A tyrosine in a loop near the end of the chain stands out at this site on the target, a type II toxin-antitoxin system PemK/MazF family toxin from Faecalibaculum rodentium. The binder is an 84-residue minibinder. All structures and binding effects here are computed, not measured.

Target sequence: MNKLLFHPGDIIANVNFSPVTGHEQAKIRPALIVSSADYQRLTGLCVVVPISSNTKPYPMHVPLDERTSTYGCIYAEHPRAMDLVARQAVKKEECPQDILDEVLKRVALIFPNTSYDID

Starting binder: DYNFNFAEIGHEVEGDEELSEIFNGFILAILHAFLKNKGNMKALLKEMVKLAKKLIKKLEKAGASKKALRLAREQLRKIEKAAQ

Predicted starting complex, target first:
Amino acid sequence: MNKLLFHPGDIIANVNFSPVTGHEQAKIRPALIVSSADYQRLTGLCVVVPISSNTKPYPMHVPLDERTSTYGCIYAEHPRAMDLVARQAVKKEECPQDILDEVLKRVALIFPNTSYDID
Amino acid sequence: DYNFNFAEIGHEVEGDEELSEIFNGFILAILHAFLKNKGNMKALLKEMVKLAKKLIKKLEKAGASKKALRLAREQLRKIEKAAQ
């Protein structure tokens, strides 16, 4: 069976965002894929951002609207690397392109502040 | 054609919050390099060598297991070979 590839804008249901050492319960949330299939082929991983039902307005949060069955805001400030194939992730729906574009703008703001910058 | 597997490193460190954040930062830095070097695989691979070396240093400093470090070094060697 061929590995499933994920594309930017794919919404995945029931993703565990918290590898909690010594804790039995993890935060299960929907997730938005922000990495490309080419990135996944290269690395074996996807980069995702969580979707939370906590819709308190913040500059880094992007609300979903009635065009998706998934409810909440996309937390663009929390990008996470995941092996979605190993987690048996299933695409639920697609995020509207305008919302995805707003998320990508916010994710791009994170890159200059990583501790991996070259001096 | 390239089939790097960073996921094994992620699985090895996912039980430790500090190590997981170090690994997550590495994958985000790879994503940034991927987007910055669009269409230039040679430049991307050379940047990935530098990032993998930083990952190993950060994991060592944070006390990562010998297995995690071995997995990370295996990927570094693959990236170095591909960057040739």
């Amino acid at each position: 069976m061929n590995k499933l590839l994920f594309h930017p804008g794919d919404i995945i249901a029931n993703v565990n965002f918290s590898p909690v050492t010594g804790h039995e319960q993890a935060k299960i949330r929907p997730a938005l894929i922000v990495s490309s299939a080419d990135y996944q082929r290269l690395t074996g991983l996807c980069v995702v951002v969580p979707i939370s039902s906590n819709t308190k307005p913040y500059p880094m949060h992007v609300p979903l609207d009635e065009r998706t069955s998934t409810y909440g805001c996309i937390y663009a400030e929390h990008p996470r690397a995941m092996d979605l194939v190993a987690r048996q992730a299933v695409k639920k729906e697609e995020c509207p392109q305008d919302i995805l574009d707003e998320v990508l703008k916010r994710v791009a703001l994170i890159f200059p502040n990583t501790s991996y910058d070259i001096d | 054609d390239y089939n790097f597997n960073f996921a094994e490193i992620g699985h090895e460190v996912e039980g430790d919050e500090e190590l997981s954040e170090i690994f997550n930062g590495f994958i985000l830095a790879i994503l940034h390099a991927f987007l910055k070097n669009k269409g230039n695989m040679k430049a991307l691979l050379k940047e990935m060598v530098k990032l993998a070396k930083k990952l190993i240093k950060k994991l060592e400093k944070a006390g990562a297991s010998k297995k995690a470090l071995r997995l990370a070094r295996e990927q570094l060697r693959k990236i170095e070979k591909a960057a040739q």

Each step makes replacements in the working design, the best binder so far.

## Step 1: Positions 11, 14 and 51

Binder His11 grazes target Asp83, while Glu14 and Leu51 rest on target Pro19 and Tyr116. Do p.His11Asn, p.Glu14Met and p.Leu51Asn improve affinity?

No, predicted affinity drops, and they are discarded. Neither asparagine holds a contact, and Met14 only brushes target Val20. Lost nonpolar cover on Tyr116 may matter, but the three effects cannot be separated.

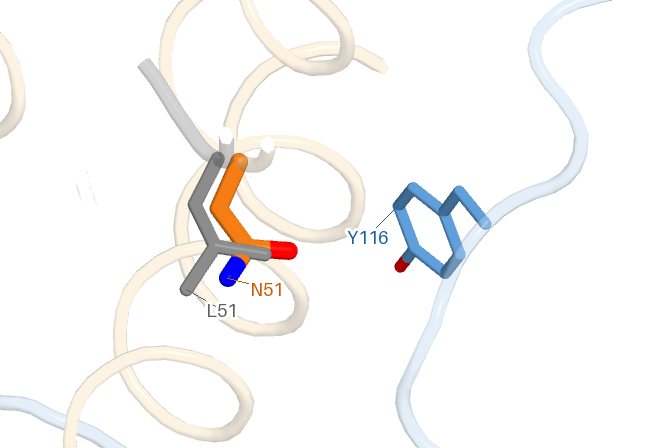
Binder p.Leu51Asn beside target Tyr116, with the old side chain gray, the new one orange and target residues blue. Only one of the repeated predictions is pictured each time, with dashes for its possible hydrogen bonds; some don't hold up in repeat predictions, and the text doesn't count them.

## Step 2: Position 54

Binder Lys54 lies against target Tyr116 and hydrogen-bonds to the Asp117 backbone. What does p.Lys54Glu mean for target engagement?

Probably much weaker engagement, so lysine stays. Glutamate still touches Tyr116 but loses the hydrogen bond, and binder Leu35 leaves target Phe111. In this setting, those losses may add up.

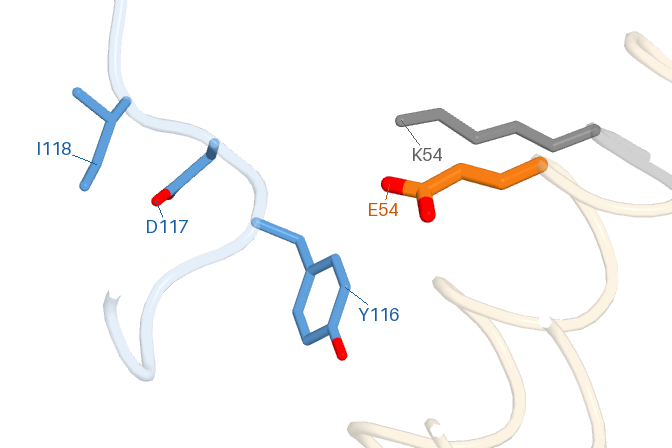
Binder p.Lys54Glu with target Tyr116, Asp117 and Ile118.

## Step 3: Positions 6, 27 and 32

Binder Phe6 touches target Thr43, Ile27 meets target Tyr39, Leu45 and Ala81, and His32 meets target Phe111. Is the binder improved by p.Phe6Tyr, p.Ile27Val and p.His32Tyr?

It appears not; the prediction hardly changes, and none is kept. The tyrosines add hydrogen bonds to the target backbone at Thr43 and Val107, but the smaller valine packs against Ala81 alone. Gains and losses may cancel.

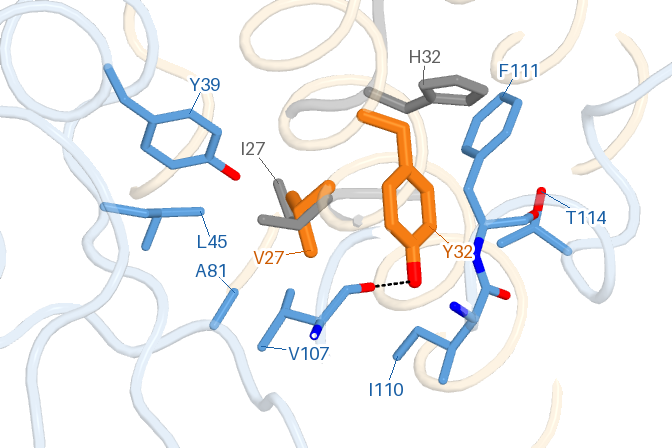
Binder p.Ile27Val and p.His32Tyr with target Tyr39, Leu45, Ala81, Val107 and Phe111.

## Step 4: Position 24

Binder Asn24 hydrogen-bonds to the target backbone at Pro79 and Ala81 and leans on Arg80. Can you tell whether p.Asn24Tyr improves affinity?

Predicted affinity falls sharply, and asparagine stays. The complex can no longer be modelled reliably. A bulky ring probably cannot stand in for a small amide that pairs with backbone.

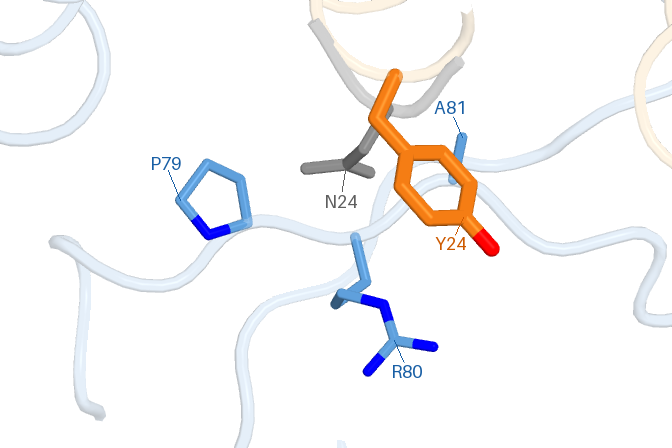
Binder p.Asn24Tyr with target Pro79, Arg80 and Ala81.

## Step 5: Position 29

Binder Ala29 sits against target Tyr116. How does p.Ala29Met affect engagement?

Essentially no change is predicted, so alanine remains. Methionine finds no steady partner and other Tyr116 contacts loosen, perhaps offset by a new salt bridge from binder Glu21 to target Arg80.

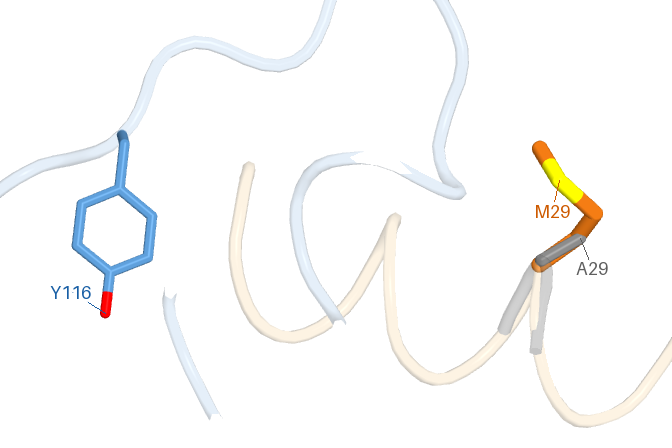
Binder p.Ala29Met with target Tyr116.

## Step 6: Positions 35, 38 and 55

Binder Leu35 contacts target Phe111, loop residue Lys38 has no steady partner, and Leu55 grazes target Tyr116. Do p.Leu35Asn, p.Lys38Ile and p.Leu55Phe make a better binder?

The prediction says so, and all three enter the working design. Asn35 only brushes Phe111, Ile38 stays unengaged, and Phe55 settles against Tyr116. Contact between aromatic rings is a plausible benefit, though no replacement is tested alone.

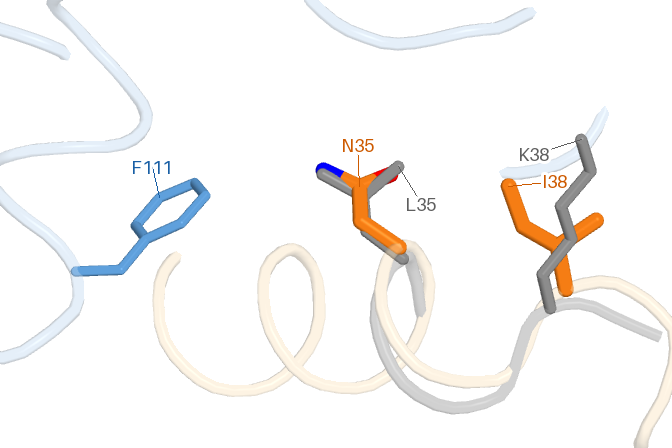
Binder p.Leu35Asn and p.Lys38Ile with target Phe111.

## Step 7: Position 34

Binder Phe34 covers Asp38, Tyr39 and Leu42 on a target helix. Does p.Phe34Val raise affinity?

No, computed affinity drops steeply, and phenylalanine stays. Valine scarcely reaches Tyr39 and Leu42, suggesting that this patch needs a large side chain to span it.

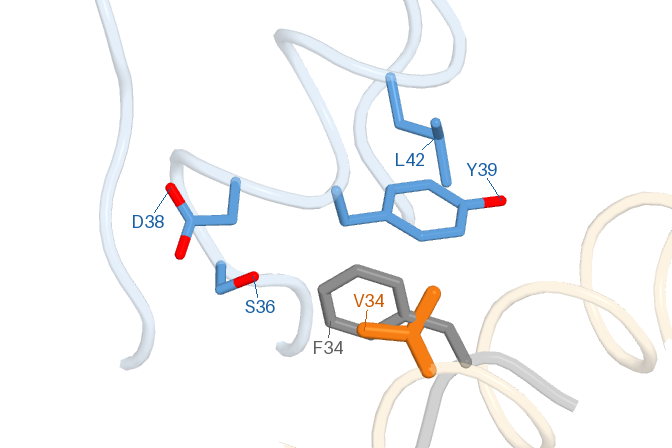
Binder p.Phe34Val with target Ser36, Asp38, Tyr39 and Leu42.

## Step 8: Position 23

Binder Phe23 presses against target Leu45. What follows for engagement from p.Phe23Ser?

Far weaker engagement is predicted, so serine is rejected. No dependable bound arrangement emerges. A small polar side chain presumably leaves the greasy leucine uncovered, and may also unsettle the binder's core.

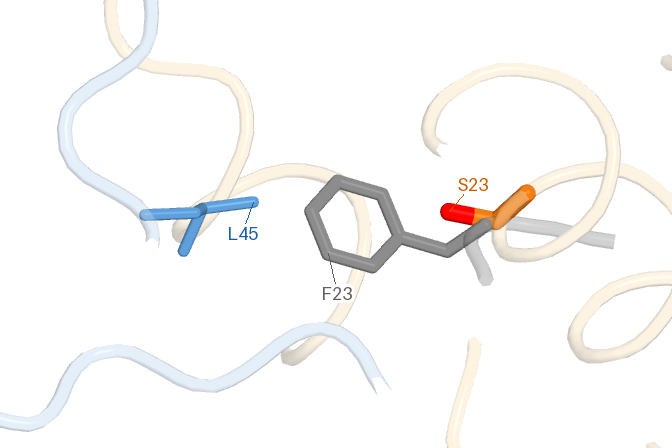
Binder p.Phe23Ser with target Leu45.

## Step 9: Position 14

Binder Glu14, in the first helix, now just skims target Val20. Is the binder improved by p.Glu14Leu?

Apparently not; predicted binding holds level, and glutamate remains. Leucine merely skims target Pro19 and Thr21, probably burying too little surface to help.

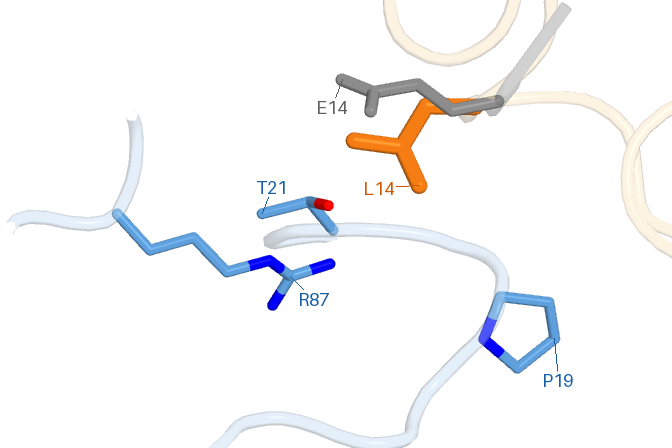
Binder p.Glu14Leu with target Pro19, Thr21 and Arg87.

## Step 10: Position 50

Binder Lys50 rests on target Ile118. Would you expect p.Lys50Arg to improve affinity?

Predicted affinity is steady, and lysine stays. Arginine grazes target Asp119, while binder Lys54 and Lys58 lose their hydrogen bonds to the target backbone. The contacts do not explain why this costs so little.

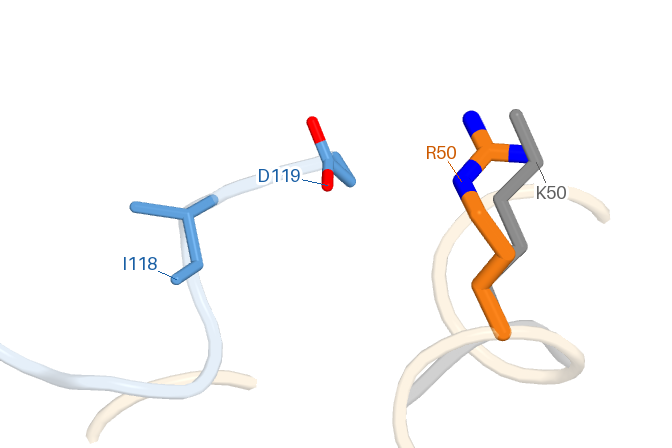
Binder p.Lys50Arg with target Ile118 and Asp119.

## Step 11: Position 54

Binder Lys54, now next to Phe55, still touches target Tyr116 and bonds to the Asp117 backbone. What does p.Lys54Glu do to engagement here?

Stronger engagement is predicted, and Glu54 joins the working design. This time glutamate keeps the backbone bond and lies against both residues, while binder His32 gains target Ile118. The replacements from step 6 may position it differently, which would explain how the same change has opposite effects in two backgrounds.

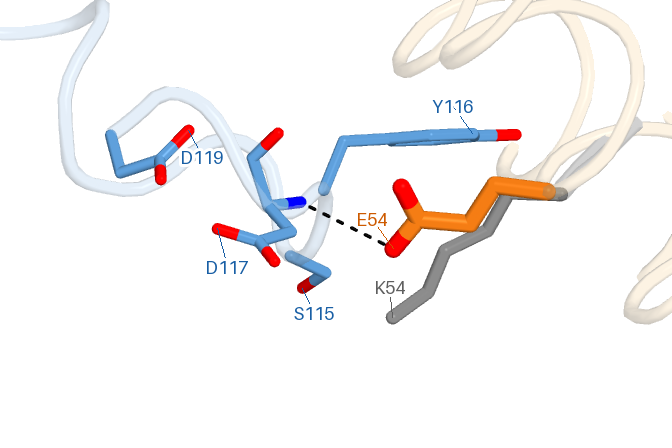
Binder p.Lys54Glu with target Ser115, Tyr116, Asp117 and Asp119.

## Step 12: Positions 4, 25 and 32

Binder Phe4 holds target Leu42 through packing and a backbone hydrogen bond, Gly25 grazes target Thr114 and Tyr116, and His32 meets target Phe111 and Ile118. Do p.Phe4Asp, p.Gly25Thr and p.His32Arg improve the binder?

It appears not; modelled binding worsens greatly, and all are dropped. Asp4 and Thr25 have no lasting contacts, while Arg32 keeps Phe111 and bonds to its backbone. Charged aspartate probably suits Leu42 poorly, but the blame may be shared.

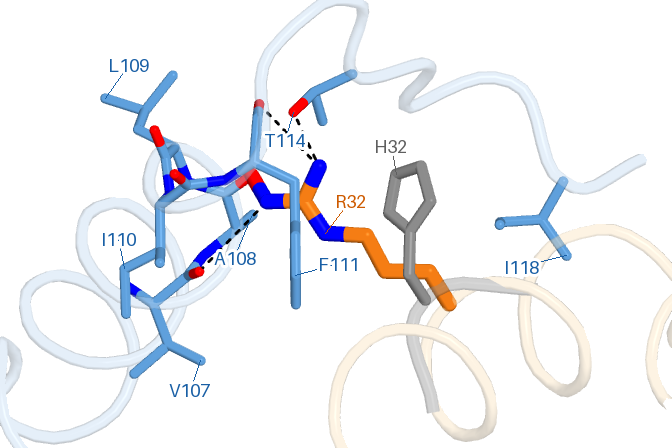
Binder p.His32Arg with target residues including Phe111, Thr114 and Ile118.

## Step 13: Position 58

Binder Lys58 hydrogen-bonds to the backbone of target Ser115 and lies along Tyr116. Does affinity benefit from p.Lys58Asp?

No, predicted affinity plunges, so lysine stays. Aspartate makes neither contact, and binder Ile22 and Phe26 also lose Tyr116. Its short, acidic side chain probably cannot supply lysine's reach along the target loop.

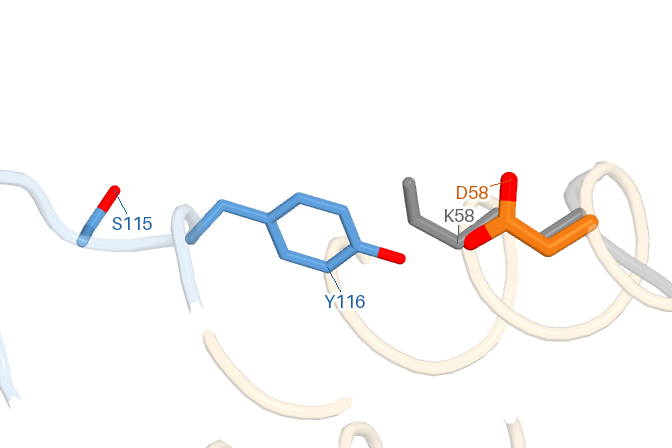
Binder p.Lys58Asp with target Ser115 and Tyr116.

## Step 14: Position 27

Binder Ile27 touches target Leu45 and Ala81, and its backbone hydrogen-bonds to target Tyr39. What is the consequence of p.Ile27Met for engagement?

Engagement is expected to strengthen, and Met27 is carried forward. It preserves those contacts and adds target Thr43. A longer, flexible side chain seems to fill this largely nonpolar patch more fully.

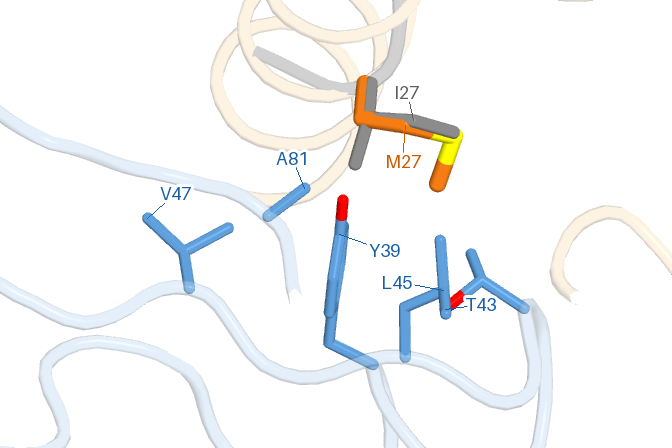
Binder p.Ile27Met with target Tyr39, Thr43, Leu45, Val47 and Ala81.

## Step 15: Position 17

Binder Glu17, in the second helix, has no stable target contact. Is p.Glu17Tyr an improvement?

Seemingly not; the prediction is about the same, and glutamate stays. Tyrosine also finds no partner, probably because the position lies outside the interface.

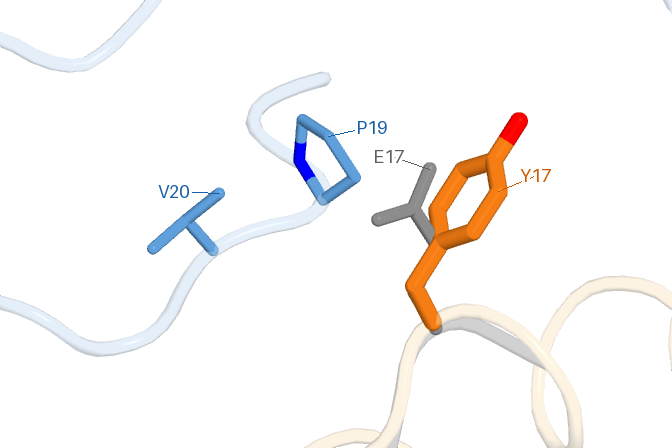
Binder p.Glu17Tyr with target Pro19 and Val20.

## Step 16: Position 17 again

Binder Glu17 remains clear of the target. Does reversing its charge with p.Glu17Arg improve affinity?

No, computed affinity is steady, and arginine is not kept. It makes no lasting contact either, suggesting that charge matters little here.

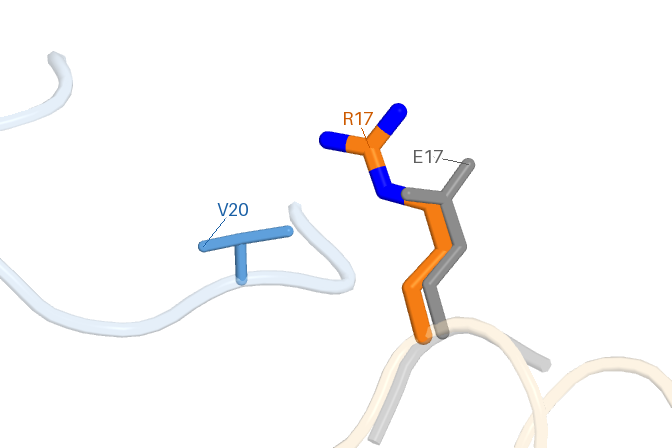
Binder p.Glu17Arg with target Val20.

## Step 17: Positions 27, 51 and 55

Binder Met27 contacts target Thr43, Leu45 and Ala81, while Leu51 rests on target Tyr116 and Phe55 now only brushes it. How do p.Met27Ile, p.Leu51Arg and p.Phe55Leu affect engagement?

Much weaker engagement is predicted, and the working design stands. Ile27 gives up Thr43, while Arg51 and Leu55 lose Tyr116, as do binder Ile22, Phe26 and Ala29. Disrupting the tyrosine's nonpolar surroundings probably compounds the loss of methionine.

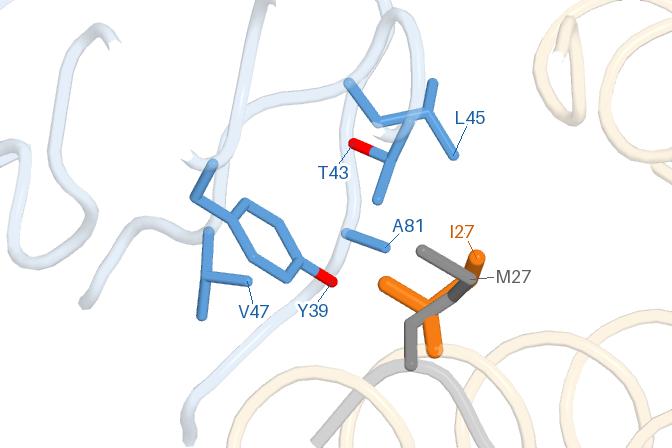
Binder p.Met27Ile with target Tyr39, Thr43, Leu45, Val47 and Ala81.

## Step 18: Positions 16, 20 and 34

Binder Asp16 and Ser20 lack steady contacts, and Phe34 covers target Asp38, Tyr39 and Leu42. Is the binder improved by p.Asp16Glu, p.Ser20Arg and p.Phe34Tyr?

It appears not; predicted binding barely shifts, and none is adopted. Glu16 stays free, and Arg20 reaches target Pro19 but nears the like charge of target Arg80. Tyr34 keeps Asp38 and trades its other packing for a hydrogen bond to target Ser36. These effects may balance.

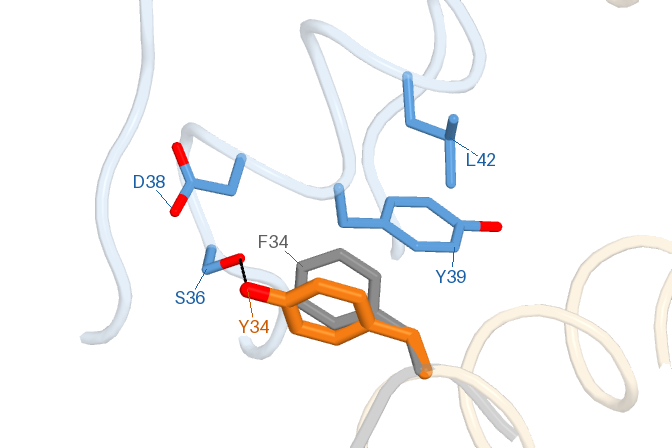
Binder p.Phe34Tyr with target Ser36, Asp38, Tyr39 and Leu42.

## What this target wants

The best design emerges at step 14, carrying p.Ile27Met, p.Leu35Asn, p.Lys38Ile, p.Lys54Glu and p.Leu55Phe. Its interface is confidently modelled, and its predicted binding is far better than the starting binder's.

Final binder: DYNFNFAEIGHEVEGDEELSEIFNGFMLAILHAFNKNIGNMKALLKEMVKLAKEFIKKLEKAGASKKALRLAREQLRKIEKAAQ

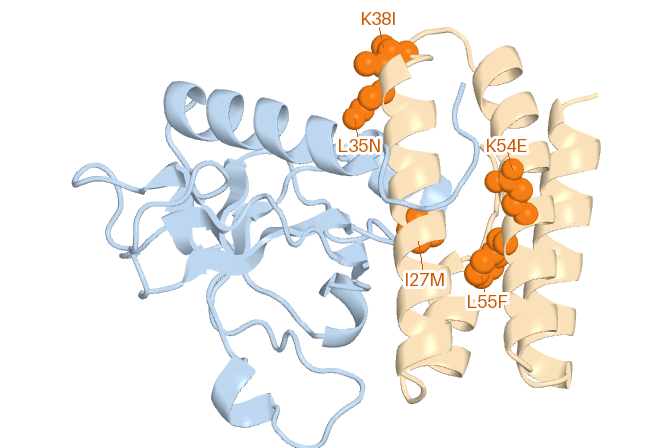
The final complex, with the target pale blue, the binder pale orange and side chains that differ from the start as orange spheres.

The predictions favor a second binder helix with large nonpolar side chains: Phe23 on target Leu45, Met27 across target Thr43, Leu45 and Ala81, and an aromatic ring at position 34 by target Asp38, Tyr39 and Leu42. Among them, compact Asn24 pairs with the target backbone.

They also favor surrounding target Tyr116 with binder Phe26, Ala29, Leu51 and the long Lys58. Glutamate at binder position 54 helps only in the background with Asn35, Ile38 and Phe55.

They argue against shrinking binder Phe23 or Phe34, putting a bulky ring at 24 or aspartate at 58, and, less certainly, placing polar residues at 4 or 51. The single replacements tried at 14, 17, 29 and 50 bring no predicted gain.